# Antibody substitutions against a bacterial response regulator

Target, a bacterial response regulator: MAMPLLVSVVDDDESVRESLPDLLKEFGFAVQAFSSAKEFLASGDVDSTRCLILDIAMPGMSGPDLQRELVQRGQPIPIIFITAHGDVTDRPRLIRLGAVECLFKPFSEAALLKALNAALLGR

Starting antibody Fv, numbered sequentially along each chain: VH: QVQLQESGAGLVKPSETLSLTCGVAGGSSSIPIYSWIRQPPGKGLEWIGEIFKSGMTLYNPSLKSRVTISVDTSKSQFSLKLSSVTAADTAVYYCARYDINVNRGDKNTYWGQGTLVTVSS VL: DIQMTQSPSILSASVGDRVTITCRASQSVSIYVAWYQQKPGKAPTLVIYDASRLASGVPSRFSGTESGTEFTLTISSLQPDDFATYYCQQLFDAPLTFGQGTKLEIK

Backbone model:
């Protein structure tokens, strides 16, 4: 039997960590959720993560900071950023920095699945 | 791999519009970003602007009022229009494609060969 | 606009030398700096991306480093094919500005 692909979620918002994993499991993924970038980096899941759903604005190490750290470690992972609608961050900048997509909270199930398929090339 | 080729008129009269097309062949990518760069004779590189897969454009503020970049997905082409040209717009114009491979995380920048556009009466 | 100040403007060196070219960004650009090589009459080609990552097909004698806002391209043992003009570019925020260039000449 094939093992499901691991999608990791990093968001300091508890409601995201409680709801998003259930949705991803409905899509057929294995899921791990983390409340901080530091927690994710310290986990045993970095090398096995096939897609990272990553909040932009987190205390301490931000989403873009985590992306930089992964590149510096030689551990690139496809990233889908998620962000609050009122966040003034530049979506073109996030894509140019290497994001597969940037989704504004709240986002639809269809938008999430489309971004996951792009990150995993139709997996 | 990815191949890019600029085309368009090499001589443009002052006050008219410079118009170039870049044909894109080969390659596959989940995140292509297309751009135009120019190089005046004997000088350095100047970024003109870029267009994203979504159709969103960003332009160099020094050229913003005169620049339009667009994409024709049916022909695998993107284009540059620069209006109201002067002699200062004489340069080699390059099209480029910035690629991110989502599976390996590596990046590439592919450049066309460049085309000289001279602005002269 | 983020300025990329490149130095030196001209660098004379011999085959076998170790050479270093520097770019300084006027503000933080994270690691998003690329280095290009351009030979006369040719388009630029990518050497380094993300400050330190070697582009496909580029010899391992090329390397890049980052420290804060200072970015360095190093060629550990210069070869005849390496005499060219080198440009840095920041890819953090538009306009995606280039350094002024460094012409690497044979001594």
């Amino acid at each position: 039997m094939a093992m499901p692909l691991l999608v990791s979620v990093v968001d300091d918002d508890e409601s995201v960590r409680e709801s998003l994993p259930d949705l991803l499991k409905e899509f057929g993924f294995a899921v791990q959720a983390f409340s901080s970038a530091k927690e994710f980096l310290a986990s045993g899941d970095v090398d096995s993560t096939r897609c990272l759903i990553l909040d932009i604005a987190m205390p301490g190490m931000s989403g873009p900071d985590l992306q930089r750290e992964l590149v510096q470690r030689g551990q690139p992972i496809p990233i889908i950023f998620i962000t609050a609608h009122g966040d003034v961050t530049d979506r073109p900048r996030l894509i140019r920095l290497g994001a597969v997509e940037c989704l504004f909270k709240p986002f639809s199930e269809a938008a999430l699945l489309k971004a996951l398929n792009a990150a995993l090339l139709g997996r | 791999q990815v191949q890019l080729q600029e085309s368009g008129a090499g001589l443009v009269k002052p006050s008219e519009t410079l118009s170039l097309t870049c044909g894109v062949a080969g390659g596959s990518s989940s995140i292509p970003i297309y751009s135009w760069i120019r190089q005046p004779p004997g000088k350095g590189l100047e970024w003109i602007g870029e267009i994203f897969k979504s159709g969103m454009t960003l332009y160099n503020p020094s050229l913003k009022s005169r620049v339009t970049i667009s994409v024709d997905t049916s022909k695998s082409q993107f284009s540059l229009k620069l209006s109201s040209v002067t002699a200062a717009d004489t340069a080699v114009y390059y099209c480029a494609r910035y690629d991110i491979n989502v599976n390996r995380g590596d990046k590439n920048t592919y450049w066309g060969q460049g085309t000289l556009v001279t602005v002269s009466s | 606009d983020i300025q990329m100040t490149q130095s030196p403007s001209i660098l004379s060196a011999s085959v076998g030398d170790r050479v270093t070219i520097t770019c300084r960004a006027s503000q933080s650009v994270s690691i998003y700096v690329a280095w290009y090589q351009q030979k006369p009459g040719k388009a630029p080609t990518l050497v380094i991306y993300d400050a330190s990552r070697l582009a496909s097909g580029v010899p391992s004698r090329f390397s890049g480093t980052e420290s804060g806002t200072e970015f360095t391209l190093t060629i550990s043992s210069l070869q005849p094919d390496d005499f060219a003009t080198y440009y840095c570019q920041q890819l953090f925020d538009a306009p995606l500005t280039f350094g002024q260039g460094t012409k690497l000449e044979i001594k």

Every structure and binding effect described here is computed rather than measured.

## Heavy p.Asp106Glu and light p.Ser30Asp

Q: How does adding length to one acid and introducing another affect the starting design?

A: Predicted binding is stronger. Light Ser30 only grazes target Arg68, whereas the negatively charged Asp30 forms a salt bridge with it. Heavy position 106 makes no lasting contact before or after. The bridge is a plausible cause, though it is not tested alone here, and contacts also appear with target Arg93, Ile95 and Arg96. This design becomes the parent sequence, the base for further substitutions.

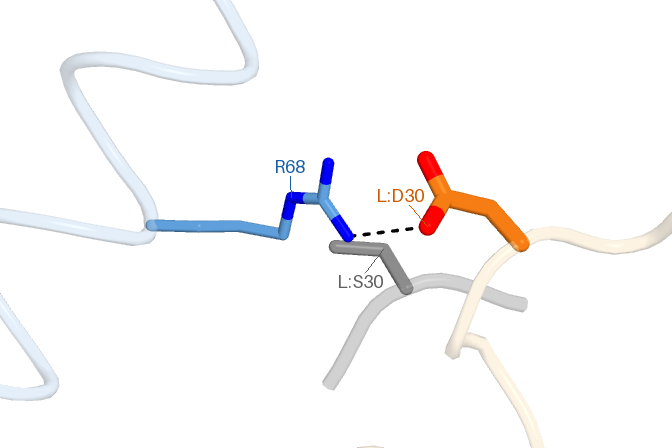
Light p.Ser30Asp beside target Arg68, with the old side chain gray, the new one orange and the target blue. Each close-up shows one of several predicted models, with close polar atoms joined by dashes; the text goes by what most predictions agree on, which may be fewer bonds.

## Heavy p.Ile33Gln and p.Asn103Leu

Q: What happens when one position turns polar and another nonpolar?

A: The calculation strongly disfavors the pair, and the parent sequence stays. Heavy Ile33 rests against target Ile95 and Arg96; Gln33 keeps the latter contact but trades the former for a backbone hydrogen bond. Heavy Leu103 gives up asparagine's hydrogen bond to target Arg123 and leans on target Pro78. Other contacts with target Arg96 disappear, suggesting a disturbed fit there.

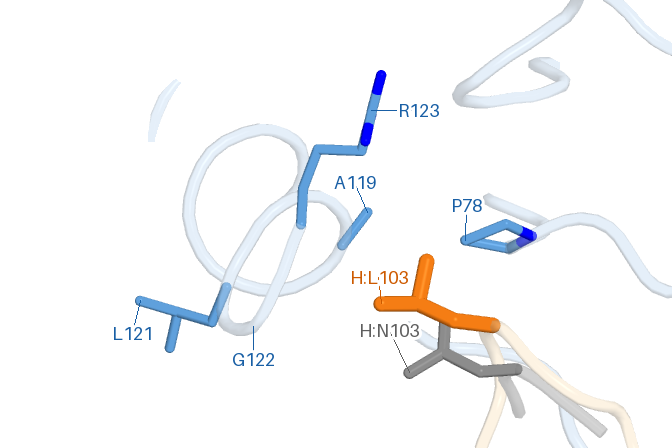
Heavy p.Asn103Leu with target Pro78, Ala119, Leu121, Gly122 and Arg123.

## Heavy p.Ser30Asn and p.Asn103Tyr

Q: How does a ring at heavy 103 fare alongside an amide at heavy 30?

A: This design is superior by the score and becomes the parent sequence. In place of the bond to target Arg123, heavy Tyr103 lies against target Pro78 and Gly122 and hydrogen-bonds to the backbone of target Ala119. Heavy Asn30 merely brushes target Gly122, where serine had no stable contact. The broad ring probably matters more, although the substitutions are not separated.

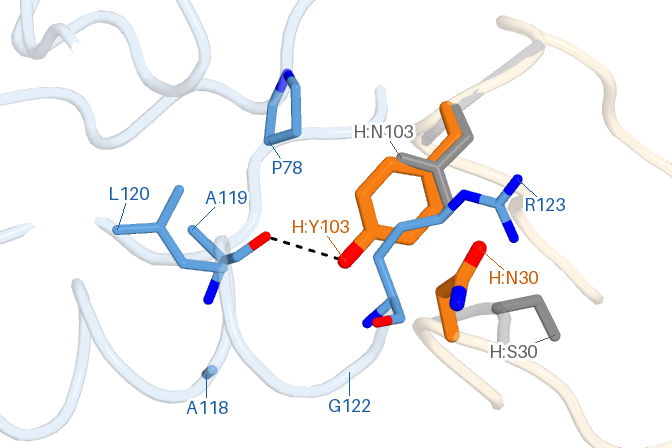
Heavy p.Asn103Tyr and p.Ser30Asn with target residues including Pro78, Ala119 and Gly122.

## Light p.Ser52Phe and p.Ala94Gly

Q: What follows from enlarging one side chain and removing another?

A: Predicted binding is weaker, so neither is kept. Neither position steadily touches the target in either form. Elsewhere, heavy Met56 gains contact with target Arg91, but light Ile31 leaves target Arg68 and heavy Tyr98 loses its hydrogen bond to the target Arg96 backbone. Glycine may loosen its loop; direct contacts offer no explanation.

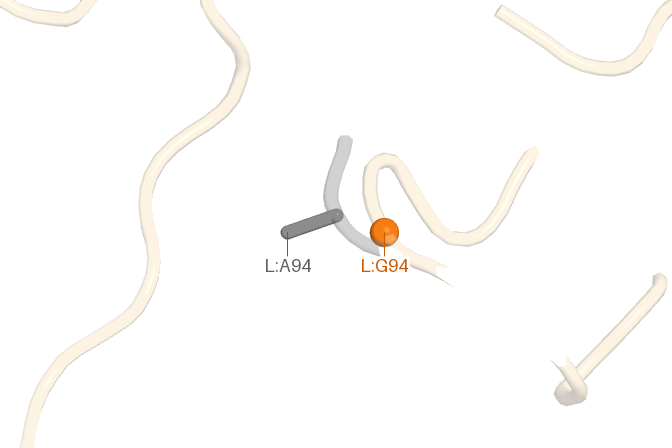
Light p.Ala94Gly, with no target residue near enough to draw.

## Heavy p.Leu58Glu and p.Val102Tyr

Q: What if an acid and a ring replace two aliphatic residues?

A: Together they are predicted to impair binding and are dropped. Heavy Glu58 meets target Pro92, as leucine did. Heavy Tyr102 retains valine's contacts with target Pro78 and Val100, reaches target Ala119 and bonds to the target Ala118 backbone. However, backbone hydrogen bonds at target Arg96 and Leu97 vanish. Placing a charge against nonpolar proline may also carry a cost.

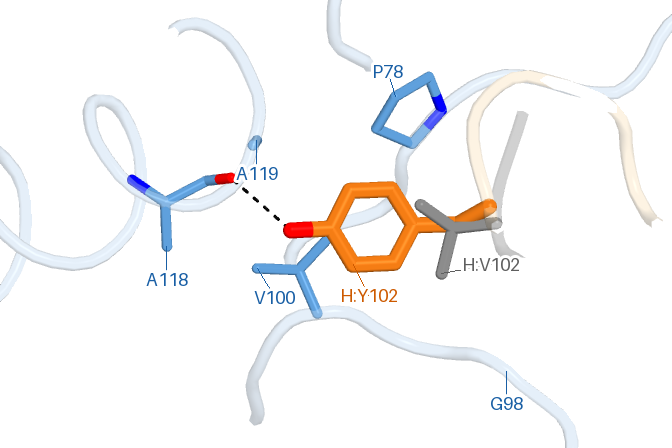
Heavy p.Val102Tyr with target residues including Pro78, Val100, Ala118 and Ala119.

## Heavy p.Arg104Thr and light p.Asp30Ser

Q: How does exchanging two charges for hydroxyls turn out?

A: The result is inferior by the score, leaving the parent sequence in place. Heavy position 104 skims target Pro76 either way. Restoring light Ser30 removes the salt bridge to target Arg68, which fits the idea that an acid helps here. Backbone bonds at target Arg96 and Leu97 are also lost, so the cause remains uncertain.

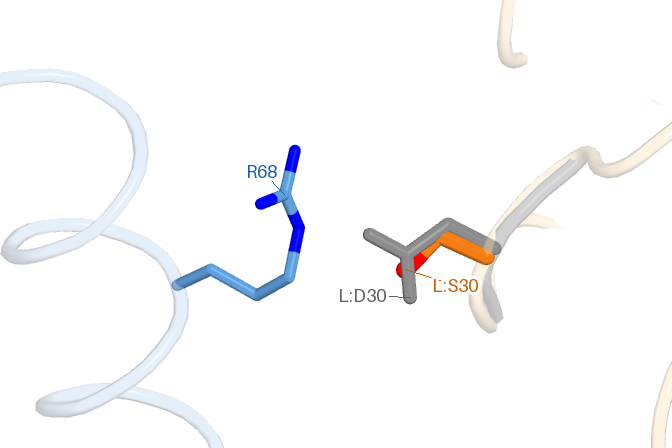
Light p.Asp30Ser near target Arg68, with the old binder overlaid on the new pose.

## Heavy p.Ile31Asn

Q: What does a polar residue do at heavy 31?

A: It weakens predicted binding and is not retained. Heavy Ile31 lightly touches target Ile95, Gly98, Ala99 and Val100, and Asn31 brushes all but the glycine. An amide may be poorly compensated for shedding water beside this nonpolar patch, though the contacts themselves change little.

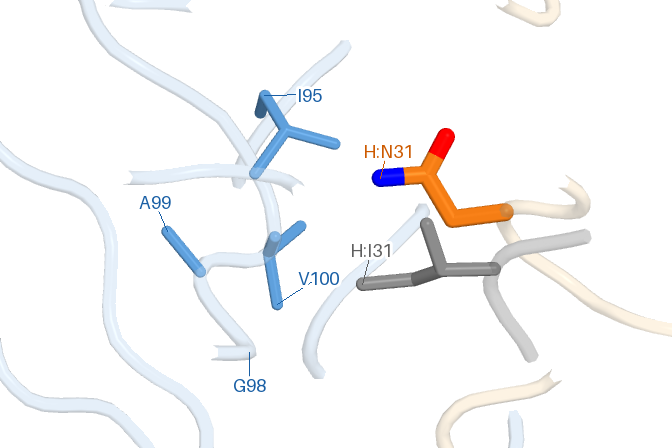
Heavy p.Ile31Asn with target Ile95, Gly98, Ala99 and Val100.

## Heavy p.Ile31Phe and p.Tyr103Phe

Q: How does phenylalanine perform at both positions?

A: Predicted binding is about the same, and the parent sequence stands. Heavy Phe31 replaces isoleucine's glancing contacts with firmer packing against target Val100. Heavy Phe103 loses tyrosine's hydrogen bond but covers target Pro78, Ala119, Gly122 and Arg123. The ring thus seems more important than the hydroxyl, unless the substitutions offset each other.

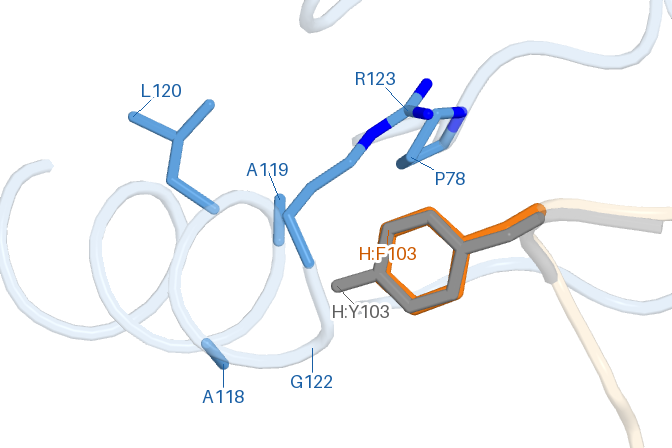
Heavy p.Tyr103Phe with target residues including Pro78, Ala119, Gly122 and Arg123.

## Heavy p.Tyr98Arg and light p.Leu54Arg

Q: What comes of introducing two arginines?

A: The design is far inferior by the score and is discarded. In the parent sequence, heavy Tyr98 lies against target Arg96 and bonds to its backbone, while light Leu54 has no stable contact. The new complex cannot be modelled reliably, so repulsion between heavy Arg98 and target Arg96 is only a chemical guess.

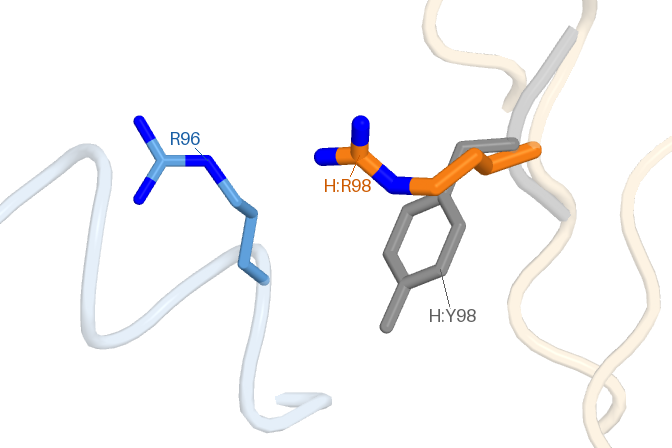
Heavy p.Tyr98Arg near target Arg96, with the variant overlaid on the earlier pose.

## Heavy p.Tyr98Leu and light p.Asp30Gly

Q: What is the effect of smaller residues at these sites?

A: The calculation disfavors them, and the parent sequence is unchanged. Heavy Leu98 scarcely reaches target Arg96, lacking tyrosine's packing and hydrogen bond. Light Gly30 forfeits the salt bridge to target Arg68. Each target arginine loses a partner, and either loss could account for the decline.

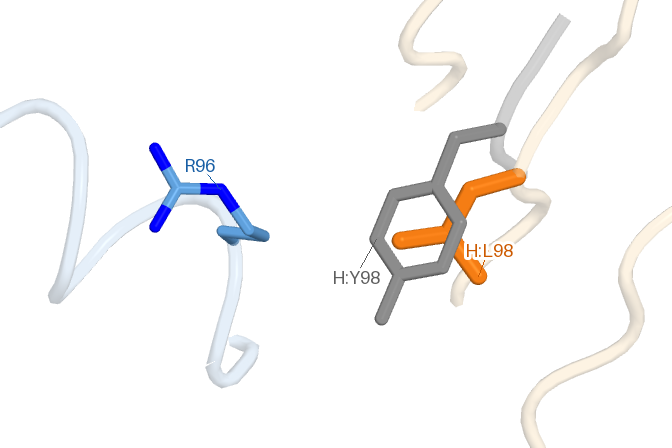
Heavy p.Tyr98Leu with target Arg96.

## Heavy p.Val102Trp

Q: How does tryptophan compare with valine at heavy 102?

A: The two are roughly level by the score, so valine stays. Heavy Trp102 preserves the contacts with target Pro78 and Val100, adds target Ala119 and hydrogen-bonds to the target Gly98 backbone. There appears to be room for bulk, but the extra contacts bring no clear predicted benefit.

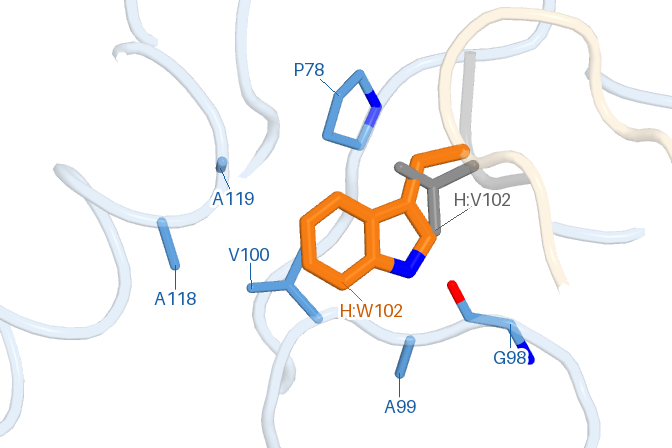
Heavy p.Val102Trp with target residues including Pro78, Gly98, Val100 and Ala119.

## Heavy p.Ile100Asp and light p.Phe92Asn

Q: What if two hydrophobic loop residues become polar?

A: Predicted binding is much weaker, and both substitutions are dropped. In the parent sequence, heavy Ile100 sits against target Arg96 and Gly98, while light Phe92 touches target Arg93 and bonds to it through its own backbone. No trustworthy arrangement emerges for the variant. Lost nonpolar packing is a reasonable suspect, since even arginine offers a hydrocarbon stem to rest against.

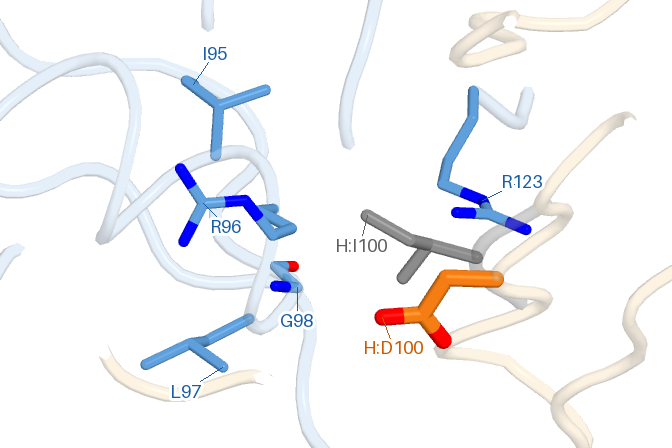
Heavy p.Ile100Asp with target Ile95, Arg96, Leu97, Gly98 and Arg123.

## Heavy p.Leu58Tyr and p.Val102Ala

Q: What results from growing heavy 58 while trimming heavy 102?

A: The pair is predicted to impair binding greatly and is not kept. Heavy Tyr58 still meets target Pro92. Heavy Ala102 holds target Pro78 but no longer reaches target Val100, and heavy Tyr98 loses its bond to target Arg96. Alanine may leave a gap, although the bulk at heavy 58 could contribute.

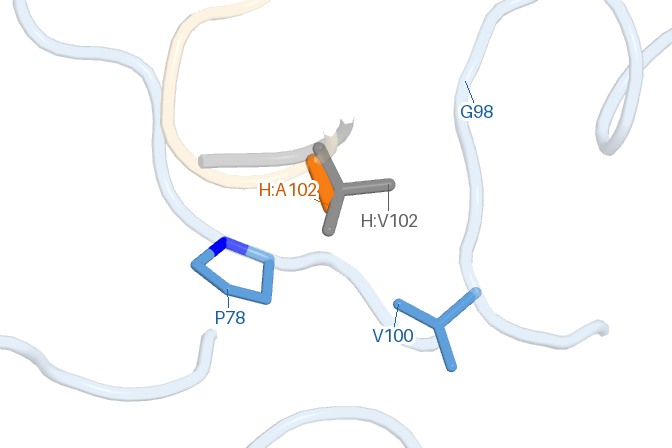
Heavy p.Val102Ala with target Pro78, Gly98 and Val100.

## Light p.Ile31Pro

Q: How does proline behave at light 31?

A: The calculation favors it, making this the parent sequence. Light Ile31 contacts target Arg68, whereas Pro31 also meets Val71 and Gln72 on that target helix. Its rigid ring may shape the loop for a closer fit. Contacts shift elsewhere too: heavy Phe52 gains target Arg96 and heavy Tyr103 bonds to the target Ala118 backbone, while some hydrogen bonds disappear, including that of heavy Tyr98. That bond therefore seems dispensable.

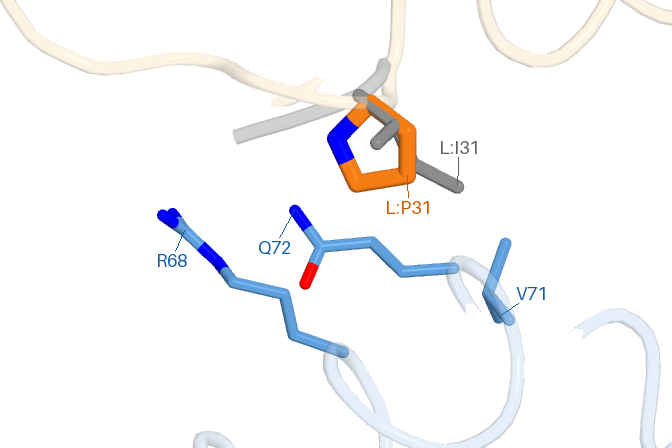
Light p.Ile31Pro with target Arg68, Val71 and Gln72, the old binder overlaid on the new pose.

## The substitutions carried forward

The best design combines heavy p.Ser30Asn, p.Asn103Tyr and p.Asp106Glu with light p.Ser30Asp and p.Ile31Pro. Its predicted binding is far stronger than the starting antibody's, and its interface is modelled with confidence.

Final sequence: VH: QVQLQESGAGLVKPSETLSLTCGVAGGSSNIPIYSWIRQPPGKGLEWIGEIFKSGMTLYNPSLKSRVTISVDTSKSQFSLKLSSVTAADTAVYYCARYDINVYRGEKNTYWGQGTLVTVSS VL: DIQMTQSPSILSASVGDRVTITCRASQSVDPYVAWYQQKPGKAPTLVIYDASRLASGVPSRFSGTESGTEFTLTISSLQPDDFATYYCQQLFDAPLTFGQGTKLEIK

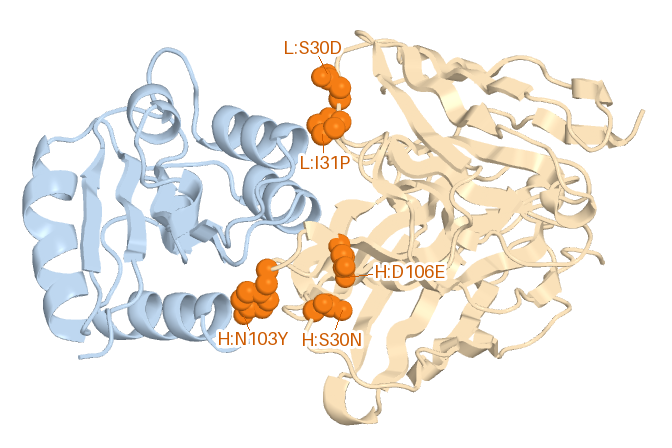
The final complex, with the target pale blue, the binder pale orange and side chains that differ from the start as orange spheres.

## What this target wants from a binder

The predictions favor surrounding target Arg96 with a salt bridge from heavy Glu50 and with nonpolar or aromatic side chains: heavy Ile33, Phe52, Tyr98 and Ile100, and light Leu96. Nearby, heavy Met56 and Leu58 cover target Pro92, and light Tyr32 and Phe92 cover target Leu97.

Around target Pro78, they favor an aromatic ring at heavy 103 and at least valine's bulk at heavy 102. Along the target Arg68 helix, they favor proline at light 31 and aspartate at light 30, whose earlier salt bridge gives way in the final model to hydrogen bonds with target Arg68 and Gln72.

The calculations argue against asparagine at heavy 31. With less certainty, because the substitutions come in pairs, they also discourage polar replacements at heavy 33, 58 and 100 or light 92, losing the ring at heavy 98, and shrinking heavy 102.